A glutamate on a short strand lay at the heart of this site, with acidic loop residues on one side and aromatic side chains close by. The target was the UPF0260 protein HLUCCA12_16030 from Pseudomonadota, or possibly one domain of it, and the binder was a minibinder of 73 residues.

Target sequence: MMRHRFWETVPLNRMTPQEWEALCDGCGKCCLNKLEDADTGEVFFTRIACRLFDDASCRCGNYAIRKSLVPECVVLTPDTLSEIAYWMPRSCAYRRLNEGRGLADWHPLVSGDPDSVHRAGVSVRGQTLPEYEIPEEDWEDHIIEEEI

Starting binder sequence: QRRRRLRPFRPFPERVEPGMTDEELRALMRRFFEYRGLDYSEEEVQEAADYVRRKGEGGLAYPYFRKFLRERR

Computed backbone of the complex, before any changes:
Amino acid sequence: MMRHRFWETVPLNRMTPQEWEALCDGCGKCCLNKLEDADTGEVFFTRIACRLFDDASCRCGNYAIRKSLVPECVVLTPDTLSEIAYWMPRSCAYRRLNEGRGLADWHPLVSGDPDSVHRAGVSVRGQTLPEYEIPEEDWEDHIIEEEI
Amino acid sequence: QRRRRLRPFRPFPERVEPGMTDEELRALMRRFFEYRGLDYSEEEVQEAADYVRRKGEGGLAYPYFRKFLRERR
């Protein structure tokens, strides 16, 4: 199923689907809507979450069929990771591993505890607003100013 | 203080396919210019298309379009 410490020993493009999915720390940041500066291309995260996101559980409510319901949802793959890393959270395991960095001490695979991401203050649990409640022109009032 | 011109980020799924015609790639570049709200000439569209084909074949088109914008003068 999952090899011992596969995030240190298995190349990203050789991971099993189970290993690949296990890299997700459950932080919820990838489900946040983003804004792009038209002049510079800089990407900003907002607290405005995808309509499928369950803020309380910090999980996508329909993960298996998310592309059918939200076609703009990005599916991460090893072959495109370097191309999209610039708009991924700096804390994200996929981005960290792509950059040659190890998993953070609070990552559930390292800690053995799925809640460690929340206790570390990394997750967005309880801190989002659903996109169907906030008009797009108001999203810039919800930018996360902290490094994400 | 500069005012940011922010718009919703739309990840573009289109890849630079080997069989993509020059016309198809130019059409995609126009969509990217328009998405960014940038003025463009057809010469600039062709320059972007040439860059993206050269640098990005097989990959996602929009990240290479962004790189083109950063590198032009």
């Amino acid at each position: 199923m999952m090899r011992h410490r596969f995030w240190e020993t298995v190349p990203l493009n050789r991971m099993t689907p189970q290993e690949w999915e296990a890299l997700c720390d459950g932080c919820g940041k990838c489900c946040l809507n983003k804004l792009e500066d038209a002049d510079t291309g800089e990407v900003f995260f907002t607290r405005i979450a995808c309509r499928l996101f369950d803020d309380a559980s910090c999980r996508c409510g329909n993960y298996a069929i998310r592309k059918s319901l939200v076609p703009e949802c990005v599916v991460l793959t090893p072959d495109t990771l370097s191309e999209i890393a610039y708009w991924m959270p700096r804390s994200c395991a996929y981005r960290r591993l792509n950059e040659g960095r190890g998993l953070a001490d609070w990552h559930p695979l390292v800690s053995g505890d799925p809640d460690s991401v929340h206790r570390a203050g990394v997750s967005v649990r309880g801190q989002t607003l659903p996109e169907y409640e906030i008009p797009e022109e108001d999203w810039e009032d919800h930018i996360i100013e902290e490094e994400i | 203080q500069r005012r940011r011109r922010l718009r919703p980020f739309r990840p573009f799924p289109e890849r630079v396919e080997p069989g993509m015609t020059d016309e198809e790639l130019r059409a995609l570049m126009r969509r990217f210019f328009e998405y960014r709200g940038l003025d463009y000439s057809e010469e600039e569209v062709q320059e972007a298309a040439d860059y993206v084909r050269r640098k990005g074949e097989g990959g996602l088109a929009y990240p290479y379009f962004r790189k083109f914008l950063r590198e032009r003068r």

All structures and changes in binding described here were predicted by computation, not observed in experiments.

The glutamate was target E36. In the starting complex, binder residues 5 to 9 ran alongside it, making backbone hydrogen bonds to target K34, E36 and A38, while binder Y35, Y62 and R66 reached it from two helices. Binder L60, P63 and Y64 gathered around a second glutamate, E83, on a target helix. Each variant carried one or more swaps in the binder and was compared with the reference, the best design up to that point.

With L60H, predicted affinity decreased. The loop leucine had rested against target T80 while its backbone formed a hydrogen bond to target E83. Histidine still touched T80, but that bond disappeared, as did a salt bridge from binder R15 to target D79. A flat, polar ring may have seated the loop less well than leucine did, and the starting design remained the reference.

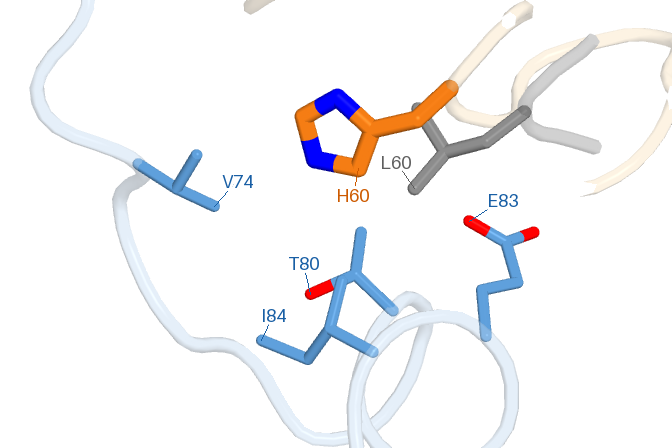
L60H is shown with the old side chain in gray, the new one in orange, and target V74, T80, E83 and I84 in blue. The close-ups each come from a single predicted structure, whose polar contacts are dashed; a bond that most other predictions lack is treated as absent in the text.

R5E+Y35A+R36M made the modelled interaction weaker. Glutamate at loop position 5 kept the backbone bond to target A38 but gave up the salt bridge to target D39, which paired with binder R2 instead. In the binder's first helix, alanine lost the tyrosine's hydrogen bond to target E36, and methionine lost the arginine's bond to the backbone of target A38. Every swap withdrew a hydrogen-bond donor from an acidic region, so none could be blamed alone.

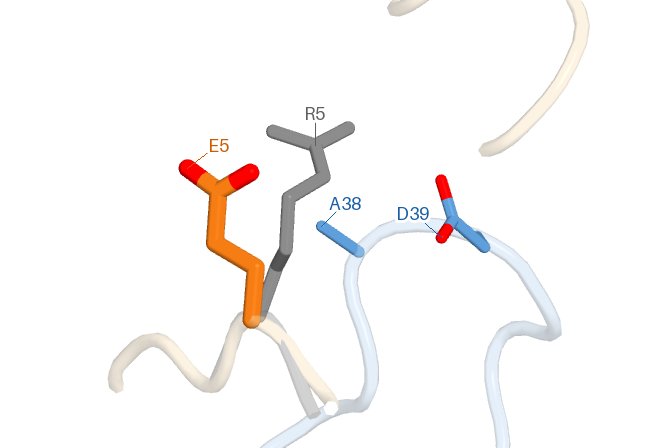
The R5E swap is shown beside target A38 and D39.

Predicted affinity fell sharply with R5Y. The binder could no longer be placed reliably on the target, leaving the tyrosine's contacts unknown. A neutral ring could not have replaced the charge that arginine offered target D39, and its bulk may have been an added burden.

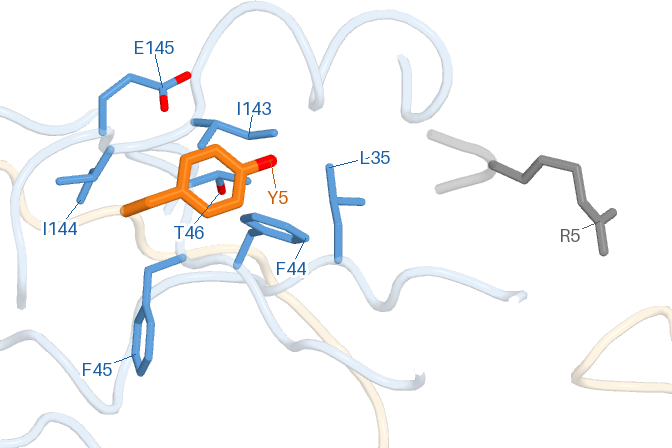
R5Y is laid onto the earlier design's pose, with target L35, F44, F45 and I143 among the residues drawn.

R4K+L6M+G59A left predicted binding about the same. Lysine in the loop let go of target F44, while methionine on the binder's strand kept the leucine's contacts with target L35, D37 and F44 and also reached E36. Position 59 only grazed target E83 with either residue. The binder shifted, gaining salt bridges to target E36 but losing the one to D79. Gains and losses may have cancelled, and the swaps were not kept.

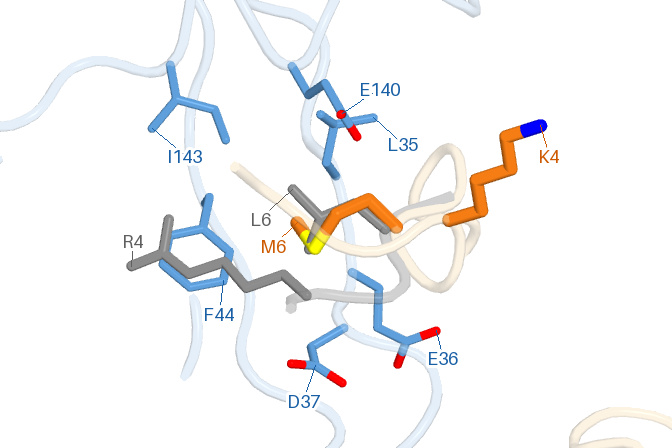
L6M and R4K appear with target L35, E36, D37, F44, E140 and I143.

With F9L, predicted affinity rose. This residue, just past the binder's strand, made a backbone bond to target K34 and fitted its side chain among target K34, L35, E36, V43 and W87. Leucine preserved all of this except the contact with L35, and binder R36 gained a salt bridge to target E36, although polar links to target D79 and E83 were lost. The smaller, more flexible hydrophobic group may have suited the space better. This variant became the reference.

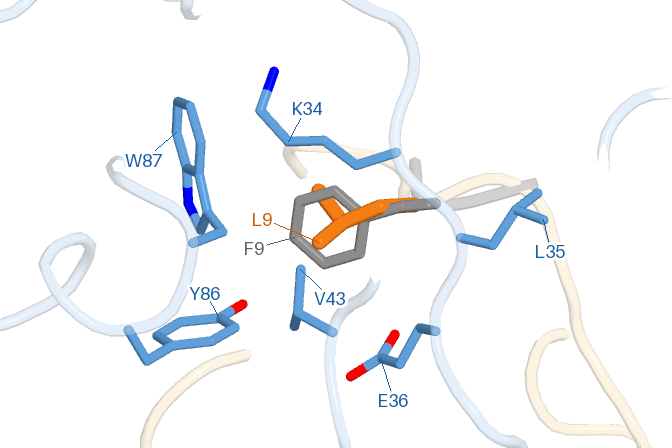
F9L is shown among target K34, L35, E36, V43, Y86 and W87.

R7F made the modelled interaction stronger. Like the arginine before it, phenylalanine at this strand position bonded through its backbone to target E36 and lay against target A38. Elsewhere, binder R15 recovered its salt bridge to target D79, and binder Y64 its hydrogen bond to target E83. The unchanged local contacts did not explain the gain, but they suggested that the position needed no charge. The swap was carried forward with F9L.

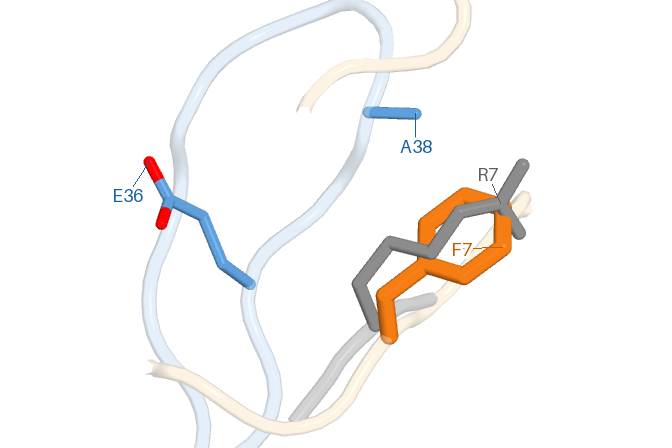
R7F appears next to target E36 and A38.

Predicted binding was far weaker with P63Y. The proline, in the binder's third helix, had nestled against target E83 and Y86, and the variant yielded no dependable model of the complex. A plausible reading was that this close approach left room for proline's compact ring but not for a projecting aromatic one.

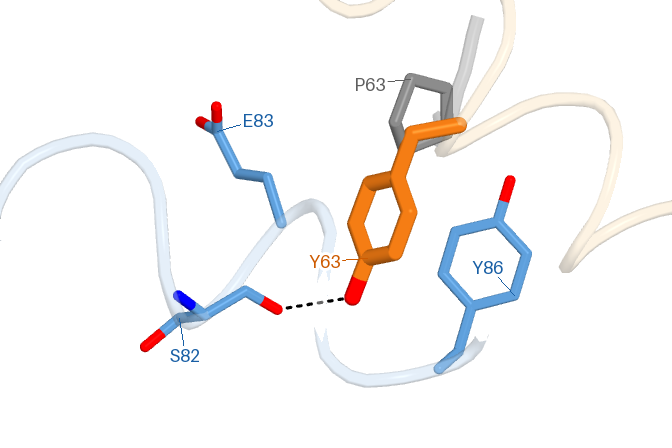
P63Y is shown with target S82, E83 and Y86.

P11F brought no appreciable change in predicted affinity. The loop proline had touched target E72 and V74, whereas phenylalanine touched only V74. Binder L9 made added contact with target E36 and Y86, but binder R66 no longer leaned on target G41. The larger hydrophobic side chain seemed to be tolerated without a clear benefit, so the reference stood.

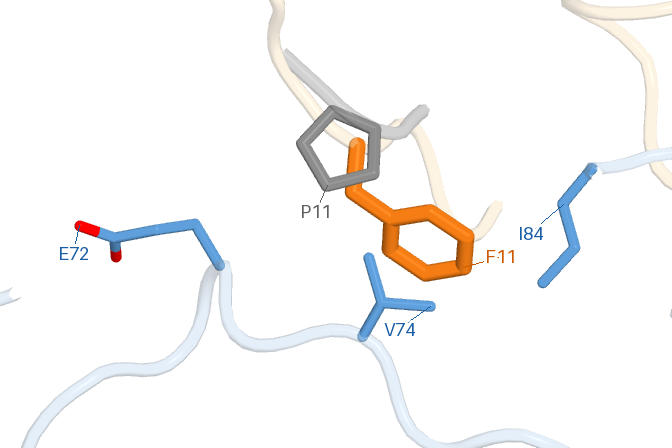
P11F is drawn beside target E72, V74 and I84.

With R15N+R36K+Y64W, predicted affinity decreased greatly. Binder R15 had paired with target D79, binder R36 with target E36 and the backbone of A38, and binder Y64 with target E83. No trustworthy bound arrangement emerged for the variant. Disturbing polar contacts in separate parts of the interface may have been too much at once, but the share of each swap remained unknown.

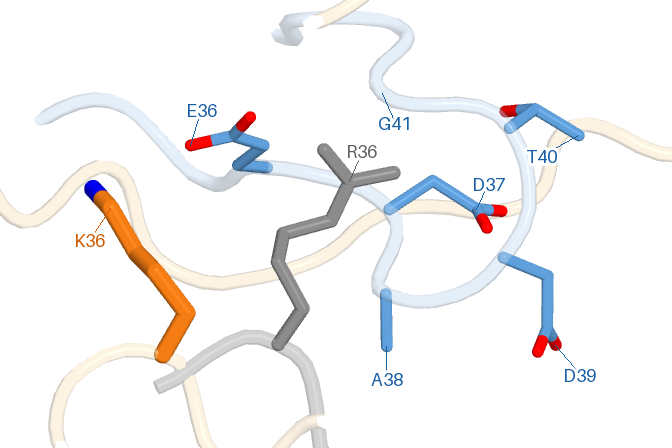
R36K is laid onto the earlier design's pose beside target residues E36 through G41.

The modelled interaction got weaker with R36I. From the first helix, arginine had formed a salt bridge with target E36 and a hydrogen bond to the backbone of target A38. Isoleucine merely brushed A38, and neighboring binder Y35 lost its own bond to target E36. This stretch of the target appeared to favor a long, charged donor over a short hydrocarbon branch.

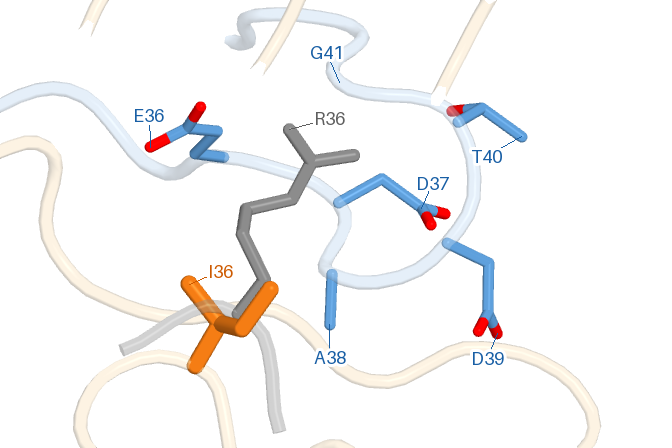
R36I is shown with target E36, D37, A38, D39, T40 and G41.

L60N caused a steep fall in predicted affinity. Asparagine retained the backbone bond to target E83 but lost the packing against target T80, the reverse of what histidine had done. Binder R15 and Y35 also lost their links to target D79 and E36. Only leucine had supplied both the packing and the backbone bond, which suggested that its nonpolar bulk helped hold the loop against the target helix.

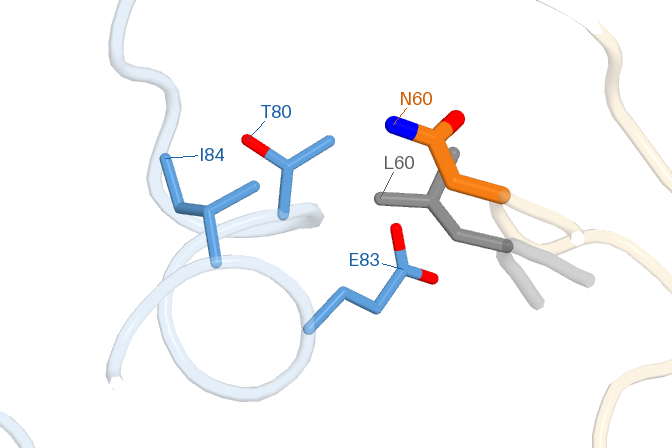
L60N appears alongside target T80, E83 and I84.

For G59H+P63Y+R66K, predicted binding was much weaker. The binder's position became too uncertain to assign new contacts. Previously, its G59 had skimmed target E83, its P63 had met target E83 and Y86, and its R66 had engaged target E36, G41 and Y86. P63Y had been very damaging alone and could have accounted for the result, so little could be inferred about the other swaps.

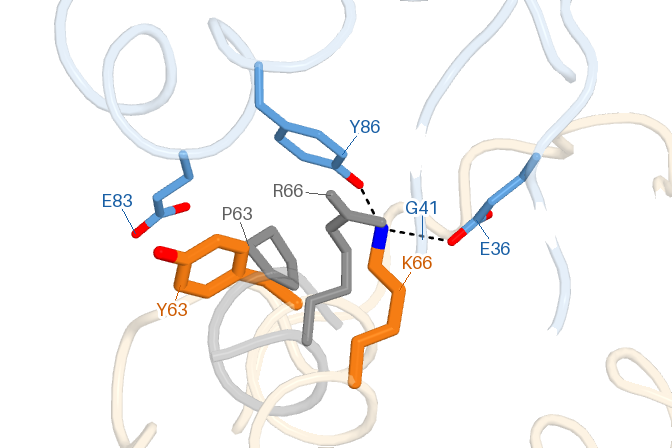
R66K and P63Y are shown with target E36, G41, E83 and Y86.

With F7R+P11F+F12Y, predicted affinity increased. The restored arginine kept the backbone bond to target E36 without the packing on A38, and phenylalanine at position 11 again touched target V74 but not E72. Neither residue at loop position 12 held a lasting contact with the target. Binder L9 gained packing against target E36 and Y86, and binder R36 against target E36.

Much the same changes had accompanied P11F alone, to no benefit, so the contacts did not explain the improvement and no single swap could be credited. The variant became the reference, now differing from the start by F9L+P11F+F12Y.

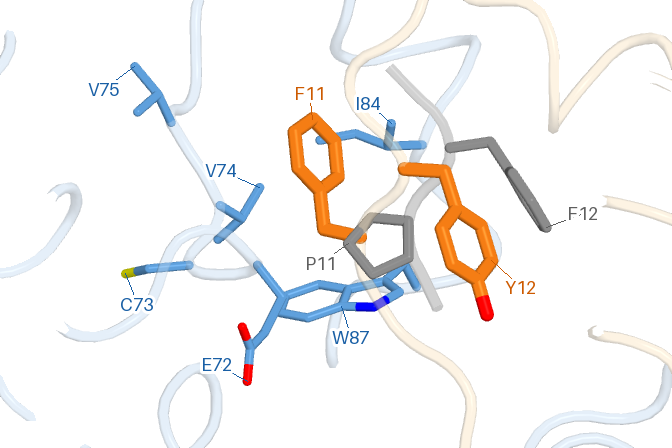
P11F and F12Y are drawn with target E72, C73, V74, V75, I84 and W87.

R5I made predicted binding far weaker. Isoleucine preserved the backbone bond and packing at target A38 but could not form the salt bridge to target D39, and a new bridge from binder R7 to target E36 did not make up for it. Together with R5Y, this pointed to a need for positive charge near D39. The earlier variant containing R5E may have suffered less because binder R2 had stepped in.

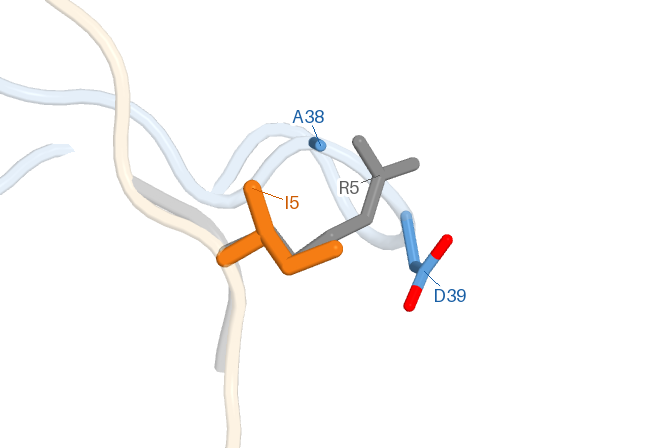
R5I is shown next to target A38 and D39.

The modelled interaction became much weaker with R5A+P8W+R66W. The swaps removed the arginines that had paired with target D39 and E36, along with a strand proline that had rested on target W139. The resulting complex was too uncertain to interpret. Lost charge and the bulk of the tryptophans were both reasonable suspects, but their effects could not be separated.

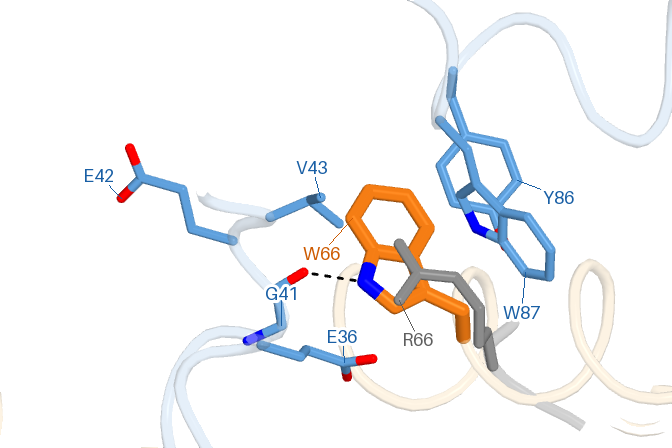
R66W appears among target E36, G41, E42, V43, Y86 and W87.

Predicted affinity fell with R66K. Lysine reproduced the arginine's salt bridge to target E36, its hydrogen bond to the backbone of target G41 and its contact with target Y86. The losses lay elsewhere, in the links from binder R15, L60 and Y64 to target D79, T80 and E83, respectively. The shorter side chain may have kept its partners at the cost of a small adjustment in how the third helix sat.

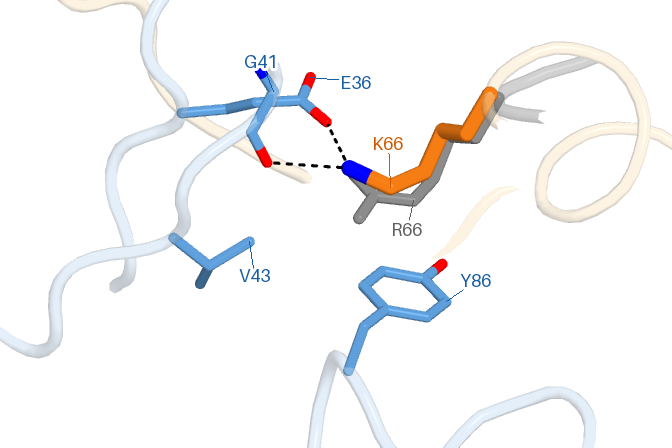
R66K is shown with target E36, G41, V43 and Y86.

L6I+L9D+R36K produced a large decrease in predicted affinity. Binder L6 had covered target L35 and F44, binder L9 had sat against target V43, Y86 and W87, and binder R36 had gripped target residues 36 to 38. No reliable placement was found for the variant. Putting aspartate among nonpolar groups and beside target E36 was probably costly, although that swap was never tested alone.

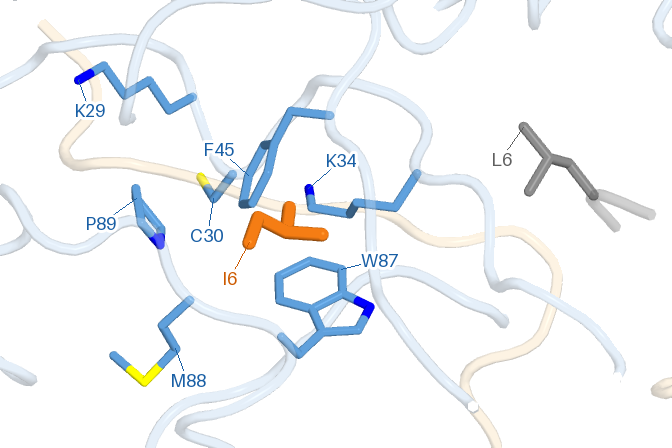
L6I is laid onto the earlier design's pose, with target K34, F45, W87 and M88 among the residues drawn.

With R66I, predicted binding was far weaker. Isoleucine touched target G41 but lost the hydrogen bond to its backbone, the salt bridge to target E36 and the contact with target Y86. Binder L9 also came away from Y86. Arginine had thus fared best, lysine next and isoleucine worst, consistent with a position that needed positive charge and also profited from arginine's reach and broad bonding tip.

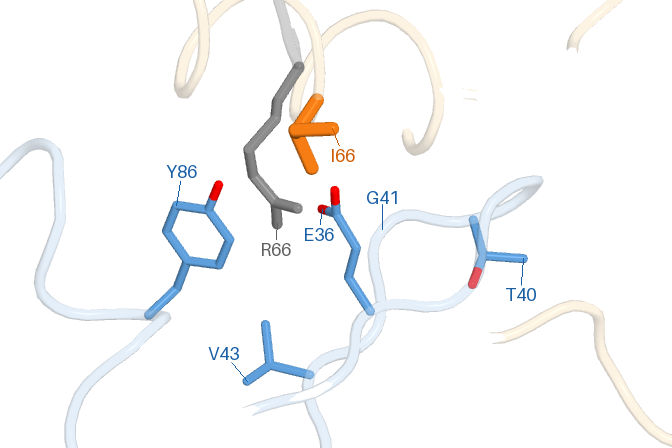
R66I is drawn beside target E36, T40, G41, V43 and Y86.

Y64H left the modelled interaction essentially unchanged. From the third helix, tyrosine had both lain against target E83 and formed a hydrogen bond with it, and histidine kept only the bond. A smaller polar ring therefore seemed sufficient, but it offered no advantage and was not adopted.

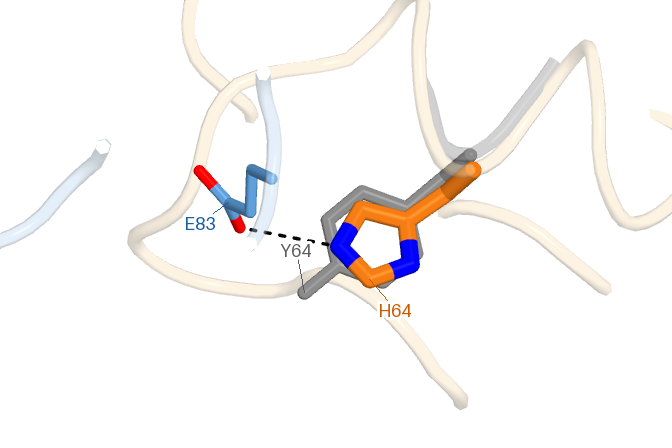
Y64H is shown with target E83.

The best design overall was the one reached through F7R+P11F+F12Y, whose net changes from the start were F9L+P11F+F12Y. Its predicted binding was far stronger than that of the starting design, and its interface was modelled with confidence.

Final binder sequence: QRRRRLRPLRFYPERVEPGMTDEELRALMRRFFEYRGLDYSEEEVQEAADYVRRKGEGGLAYPYFRKFLRERR

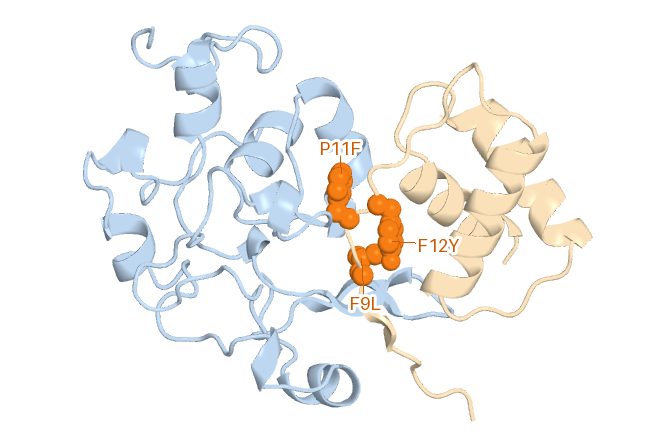
The whole final complex is shown with the target in pale blue, the binder in pale orange, and the side chains changed by F9L+P11F+F12Y as orange spheres.

Taken together, the predictions favored a binder that paired its backbone with target K34, E36 and A38 and met the surrounding acidic groups with arginines. Binder R5 served target D39, while binder R36 and R66 converged on target E36 and bonded to the loop backbone beyond it. Every single swap at these positions lowered predicted affinity, even the change to lysine at position 66. The salt bridge from binder R15 to target D79 was a poorer guide, since it also vanished in a variant that improved.

Nonpolar positions appeared to depend on fit. The predictions preferred leucine to phenylalanine at binder position 9, against target V43, Y86 and W87, and they favored leucine at position 60, against target T80, and compact proline at position 63, against target E83 and Y86. There was more latitude at binder position 6, where leucine or methionine covered target F44, at position 7, which worked mainly through its backbone, and at position 64, where tyrosine or histidine bonded to target E83. Binder F11 and Y12 were favored only as part of a combination. The changes to avoid were replacing the key arginines, making position 60 polar, putting a large ring at position 63 and, on less direct evidence, placing an acid at position 9.